# Mutating a nanobody against chorismate mutase

The target is chorismate mutase from Gammaproteobacteria: MPNSTVPEELLSLRQQIDTLDDEILNLLARRFQVTAEVGKLKASKKLDSVDEARERQKLEELQEQARSKDLNPEFILHLFQMIFAEVVNNHQSYRQ

The starting nanobody (both chains are numbered sequentially, not by an antibody scheme): QVQLQESGGGLVQAGGSLRLSCAVSGSISRLYAVGWYRQAPGKQREFVASIFLNGTTKYRDSVKGRFTISRDNAKNTVYLQMNSLKPEDTAVYYCNAAITVDSDSGELRDYWGQGTQVTVSS

All structures and binding outcomes here are computed rather than measured.

## Mutant 1: E107L

Is E107L expected to weaken or strengthen the binder's grip on the target?

Prediction: Neither; the grip is essentially unchanged. In the binder's CDR3, Glu107 forms a salt bridge with target Lys42. Leucine gives this up and only grazes target Asp48 and Val50, while binder Arg30 loses its packing against target Phe84. The salt bridge therefore seems dispensable. The starting design remains the parent, the best design so far.

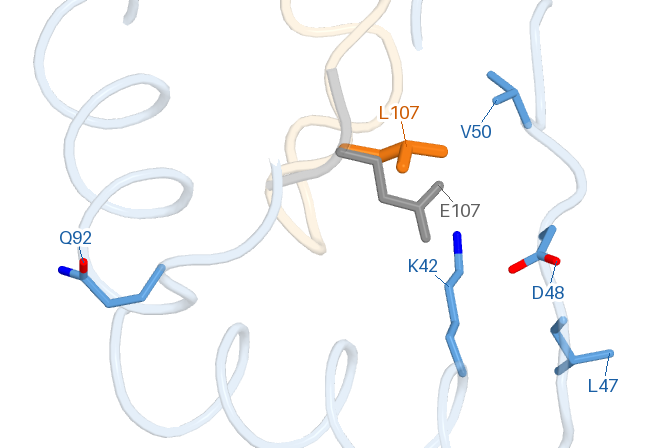
E107L near target Lys42, Asp48 and Val50, with the old side chain gray, the new one orange and target residues blue. These views use one predicted model apiece and draw its polar contacts as dashes; only those that persist from model to model count as bonds in the text.

## Mutant 2: S105A

Does S105A leave predicted binding unchanged?

Prediction: No, binding goes up. Ser105 in CDR3 makes a backbone hydrogen bond with target His91, whereas alanine lightly brushes target Val38, Gly39, Lys42, Val87 and His91. Nearby, binder Ser103 gains a hydrogen bond to target Lys58, and binder Asp104 no longer sits close to the like charge of target Glu55, although binder Arg30 loses its packing on target Phe84. The benefit may come from a better-seated loop as much as from alanine itself. S105A is carried forward.

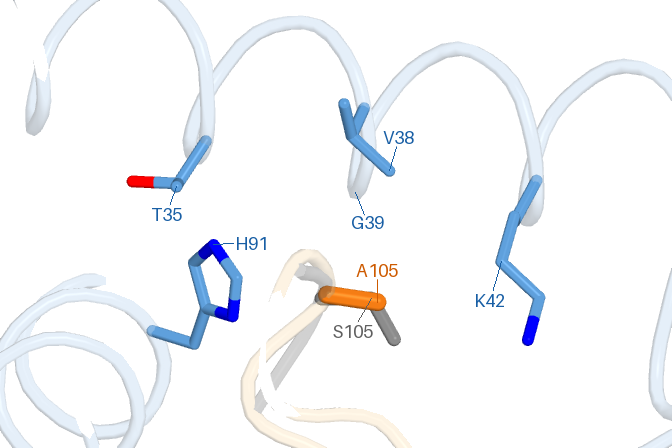
S105A beside target Val38, Gly39, Lys42 and His91.

## Mutant 3: S103Y

Claim: the S103Y mutant and the parent are predicted to bind about equally. True or false?

Prediction: False; the mutant binds worse. The side chain of Ser103 in CDR3 hydrogen-bonds to target Glu55 and Lys58. Tyrosine keeps a backbone hydrogen bond with Glu55 and packs against target Glu55, Lys58, Leu59 and Phe84, but the side-chain bonds disappear. Binder Tyr32 also loses packing against target Asn89. Extra bulk apparently cannot replace a small, well-placed hydroxyl, and serine stays.

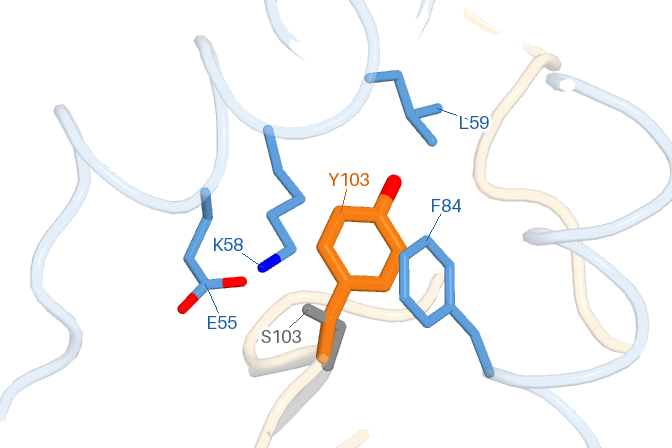
S103Y with target Glu55, Lys58, Leu59 and Phe84.

## Mutant 4: S29Y

How would you characterise the computed binding outcome of S29Y?

Prediction: Improved binding. Ser29 in CDR1 makes a backbone hydrogen bond with target Gln81. Tyrosine instead rests against target Leu77 and His78, while binder Ile28 and Leu31 take up backbone hydrogen bonds with Gln81. The ring plausibly covers a surface that serine cannot reach and helps position the neighbouring backbone. S29Y joins S105A in the parent.

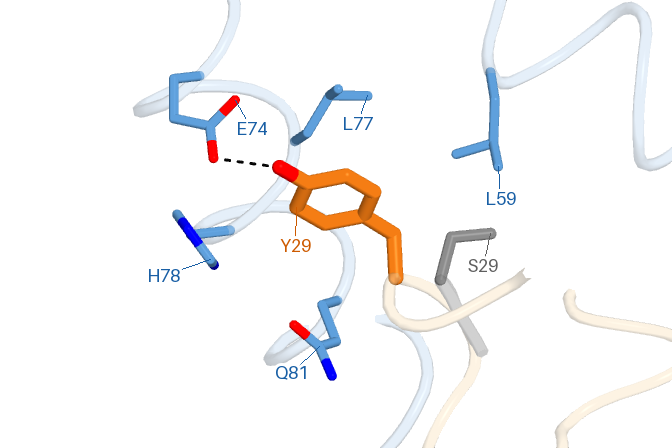
S29Y near target Leu77, His78 and Gln81.

## Mutant 5: Y32G

Would Y32G be a gain or a loss for modelled binding?

Prediction: A large loss. Tyr32 in CDR1 lies against Ala85, Val88 and Asn89 on a target helix and hydrogen-bonds to Asn89. Glycine has no side chain to supply either interaction and keeps no stable contact with the target. Its flexibility may also loosen the loop. The parent keeps Tyr32.

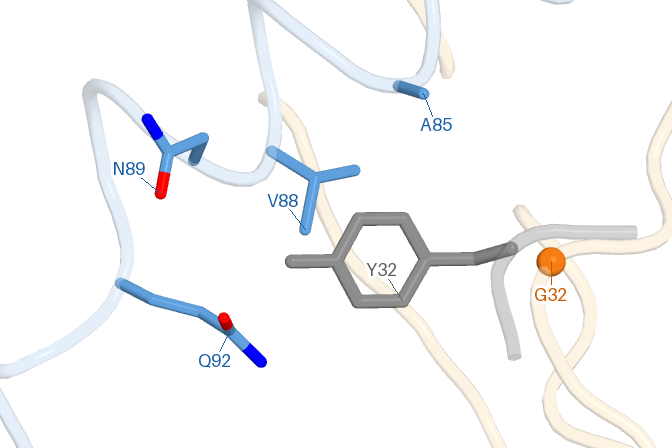
Y32G beside target Ala85, Val88, Asn89 and Gln92.

## Mutant 6: T100I

Is any binding penalty expected from T100I?

Prediction: None; it is a bonus. Thr100 in CDR3 hardly reaches target Phe84 and Val88, but isoleucine packs against both and against target Ala85. It preserves threonine's branched shape while replacing the hydroxyl with a larger hydrocarbon group, which likely suits this nonpolar patch. The parent now carries S29Y/T100I/S105A.

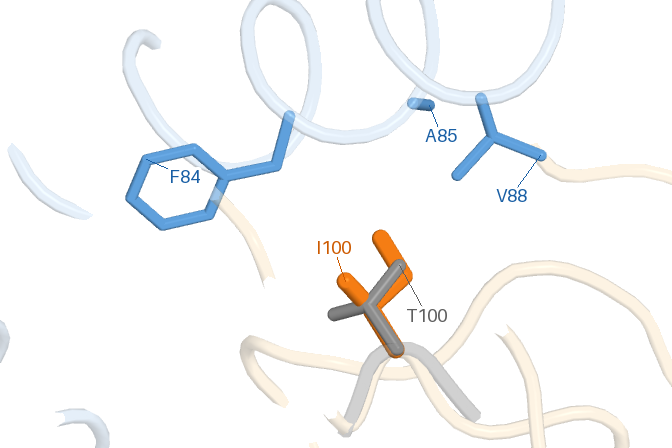
T100I with target Phe84, Ala85 and Val88.

## Mutant 7: L53I

Does L53I weaken or strengthen the modelled grip?

Prediction: Neither; the grip stays about the same. Leu53 in CDR2 sits against target Gln81 and Met82, and so does isoleucine. The side chains share their size and nonpolar character, so this contact seems to tolerate the change in branching. Leucine is retained.

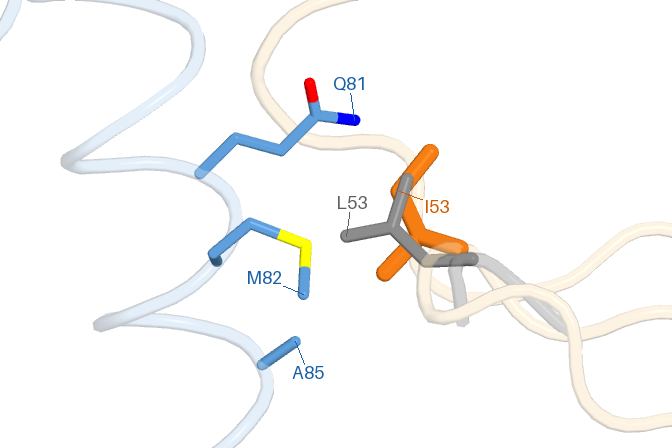
L53I near target Gln81, Met82 and Ala85.

## Mutant 8: R30D

Does R30D leave computed binding unchanged?

Prediction: No, binding goes down. In the current parent, Arg30 in CDR1 forms a salt bridge with target Glu52 and packs against target Glu55 and Leu59. Aspartate makes no lasting contact. It is probably too short for the packing, and its negative charge is a poor match for the nearby glutamates. Arg30 stays.

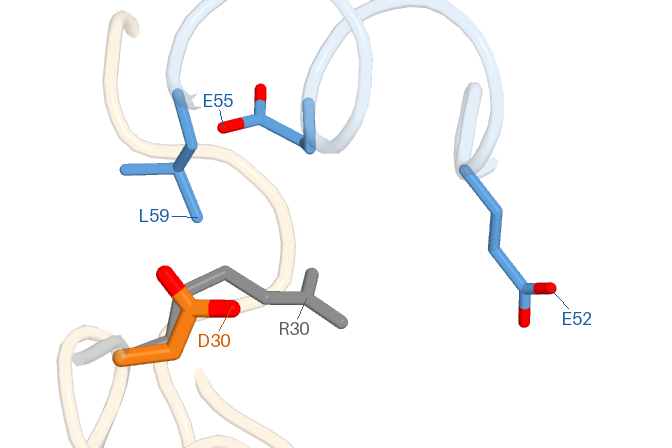
R30D beside target Glu52, Glu55 and Leu59.

## Mutant 9: L108V

Claim: the L108V mutant and the parent have about equal predicted binding. True or false?

Prediction: True, about equal. Leu108 in CDR3 leans on target Val88, and the shorter valine still reaches it. Leucine's extra length appears to add little here. The parent is unchanged.

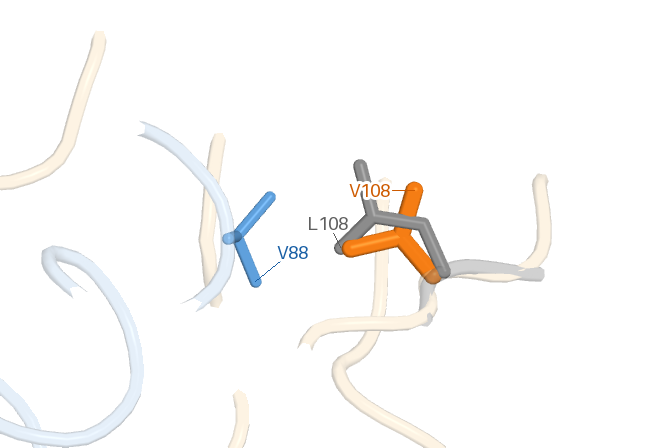
L108V next to target Val88.

## Mutant 10: Y29W

What is the expected binding outcome of Y29W?

Prediction: Impaired binding. Tyr29 in CDR1 packs against target Leu77 and His78. Tryptophan lies against target Leu59 and Phe84 instead and makes a backbone hydrogen bond with target Gln81. Binder Ile28 loses its own bond to Gln81, and binder Arg30 loses its packing on target Glu55 and Leu59. The larger ring seems to settle elsewhere at its neighbours' expense, so tyrosine stays.

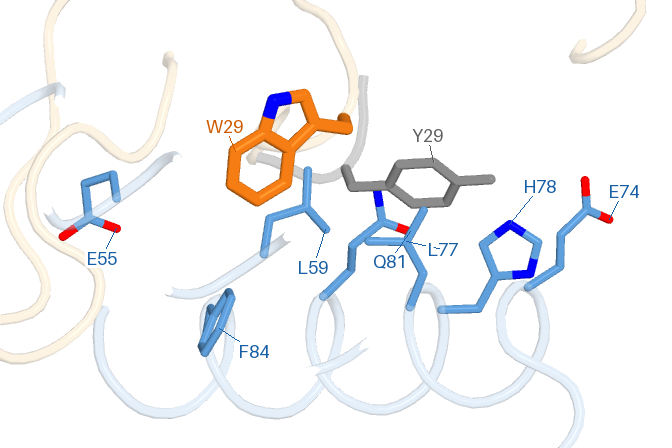
Y29W among target Leu59, Leu77, His78, Gln81 and Phe84.

## Mutant 11: R30M

Would R30M be a gain or a loss for predicted binding?

Prediction: Neither one. Methionine at this CDR1 position gives up arginine's salt bridge with target Glu52 and its packing on target Glu55, but keeps target Leu59 and adds target Phe84. Set beside R30D, this suggests that a long side chain able to pack can do without a positive charge. The parent retains arginine.

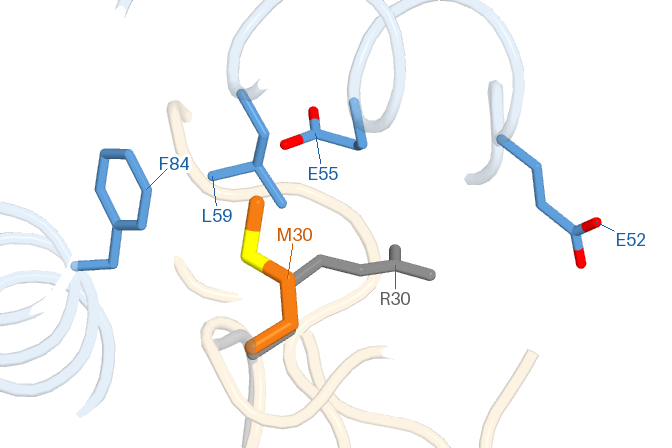
R30M with target Glu52, Glu55, Leu59 and Phe84.

## Mutant 12: Y29N

Is there any computed binding penalty from Y29N?

Prediction: Yes, a penalty. Like the original serine in CDR1, asparagine makes a backbone hydrogen bond with target Gln81 and lacks tyrosine's packing on target Leu77 and His78. Binder Ile28 loses its bond to Gln81, and binder Arg30 loses its salt bridge with target Glu52 and its packing on target Glu55. Binder Arg109 pairs with Glu52 instead, evidently without making up the difference. Tyr29 is kept.

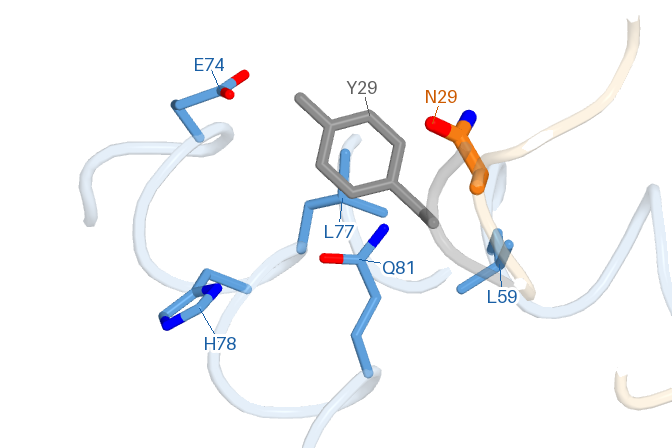
Y29N near target Leu77, His78 and Gln81.

## Mutant 13: Y32L

Should we expect Y32L to weaken or strengthen the binder's grip?

Prediction: It weakens it. Leucine at this CDR1 position still touches target Ala85, but loses tyrosine's packing on target Val88 and Asn89 and the hydrogen bond to Asn89. The remaining contact may explain why the setback is smaller than with glycine. Neither mutant separates the value of the ring from that of its hydroxyl. Tyr32 remains.

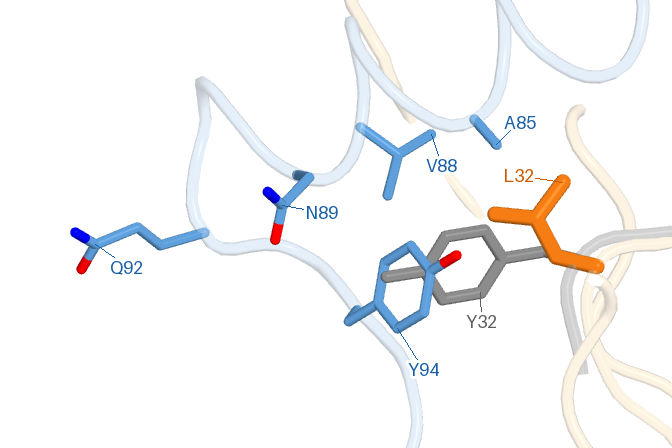
Y32L beside target Ala85, Val88 and Asn89.

## Mutant 14: L108T

Does L108T leave modelled binding unchanged?

Prediction: Yes, essentially unchanged. Threonine rests on target Val88, as leucine and valine do at this CDR3 position. The contact seems undemanding, accepting even a smaller, partly polar side chain. The mutation is not carried forward.

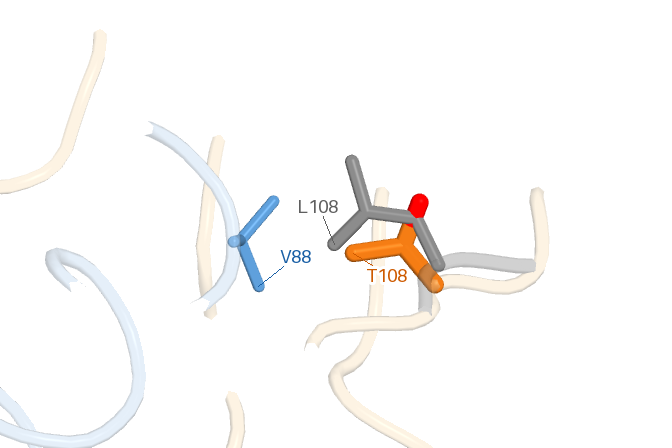
L108T next to target Val88.

## Mutant 15: S103T

Claim: the S103T mutant is expected to bind about as well as the parent. True or false?

Prediction: True. Threonine preserves this CDR3 serine's hydrogen bonds with target Glu55 and Lys58 and its contact with target Phe84, adding some packing on Glu55. Unlike tyrosine, it holds its hydroxyl close to the backbone, which is probably what matters here. Serine stays in the parent.

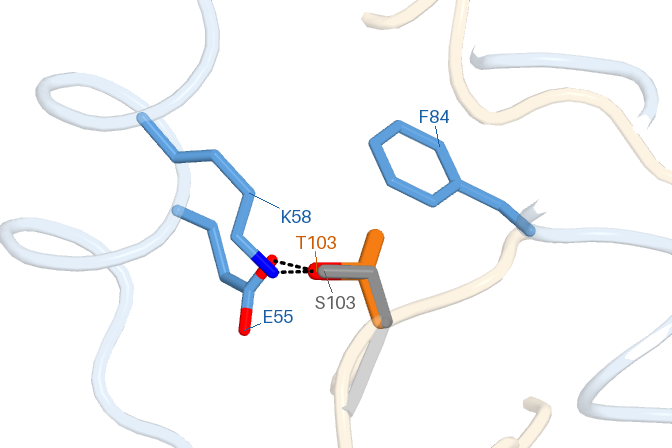
S103T with target Glu55, Lys58 and Phe84.

## Mutant 16: E107D

How would you describe the predicted binding outcome of E107D?

Prediction: Essentially unchanged binding. Glu107 in CDR3 both packs against target Lys42 and forms a salt bridge with it. Aspartate loses the packing, keeps the bridge and also pairs with target Arg95. Together with E107L, this suggests that charge pairs here bring little net benefit, perhaps because water competes for them. Glutamate is retained.

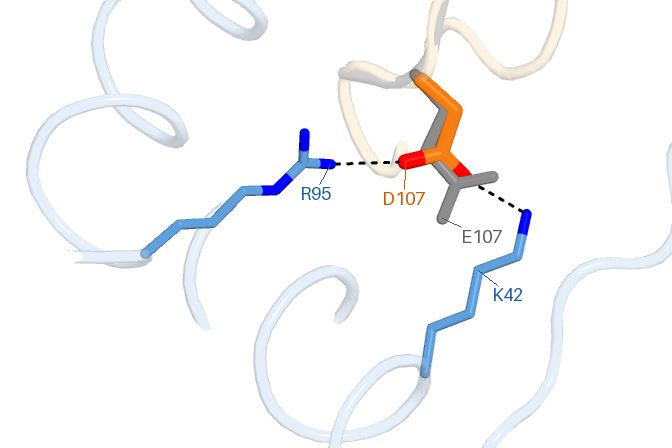
E107D near target Lys42 and Arg95.

## Mutant 17: R30K

Would R30K be a gain or a loss for computed binding?

Prediction: Neither one. Arg30 in CDR1 pairs with target Glu52, whereas lysine pairs with target Glu55 and packs against target Leu59 and Phe84. Binder Asp104 also ends up near the like charge of Glu55. As with methionine, a long side chain that reaches Leu59 appears sufficient. Arginine stays.

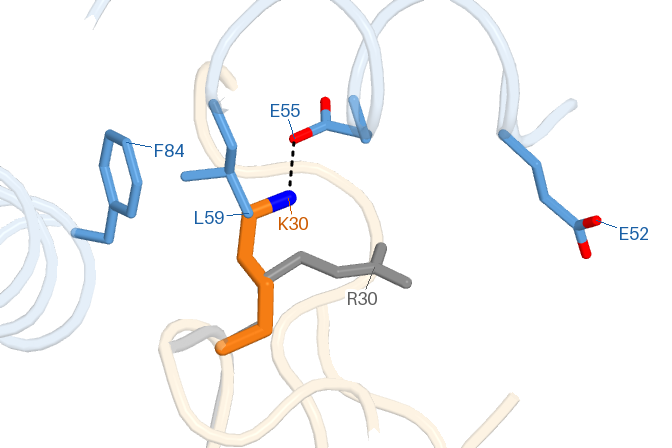
R30K beside target Glu52, Glu55, Leu59 and Phe84.

## The best design and what the target wants

The best design is S29Y/T100I/S105A, which is predicted to bind far better than the starting nanobody and has a confidently modelled interface.

Its sequence: QVQLQESGGGLVQAGGSLRLSCAVSGSIYRLYAVGWYRQAPGKQREFVASIFLNGTTKYRDSVKGRFTISRDNAKNTVYLQMNSLKPEDTAVYYCNAAIIVDSDAGELRDYWGQGTQVTVSS

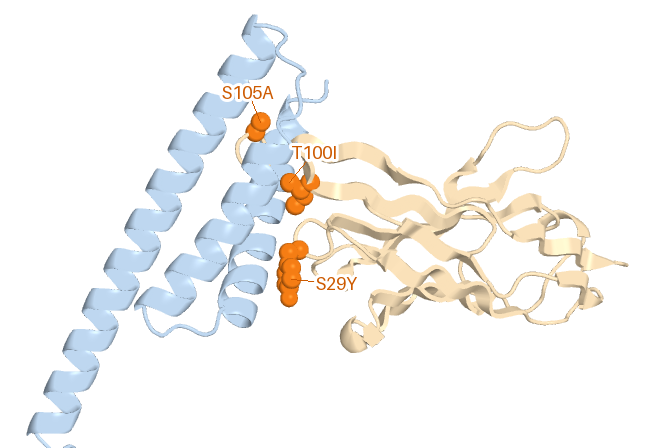
The whole final complex, with the target pale blue, the binder pale orange and the side chains of S29Y/T100I/S105A as orange spheres.

The predictions favor a binder that packs CDR1 and CDR3 along the helical target surface from Leu77 to Asn89. Tyrosine is the best residue tried at binder position 29, where it covers target Leu77 and His78, and at position 32, where it spans target Ala85, Val88 and Asn89. Binder position 100 prefers nonpolar isoleucine to threonine against target Phe84, Ala85 and Val88, and position 105 prefers alanine to serine.

Around target Glu52, Glu55, Lys58 and Leu59, the predictions favor a small hydroxyl side chain, serine or threonine, at binder position 103, and a long one, arginine, lysine or methionine, at position 30. Binder Asp102 pairs with target Lys42, and binder Asp104 with target Arg54 and Lys58, though no mutant tests their importance. Binder positions 53, 107 and 108 tolerate the substitutions tried without a predicted gain.

The binder changes that the predictions argue against are aspartate at 30, bulky tyrosine at 103, tryptophan or a small polar residue at 29, and leucine or, above all, glycine in place of Tyr32.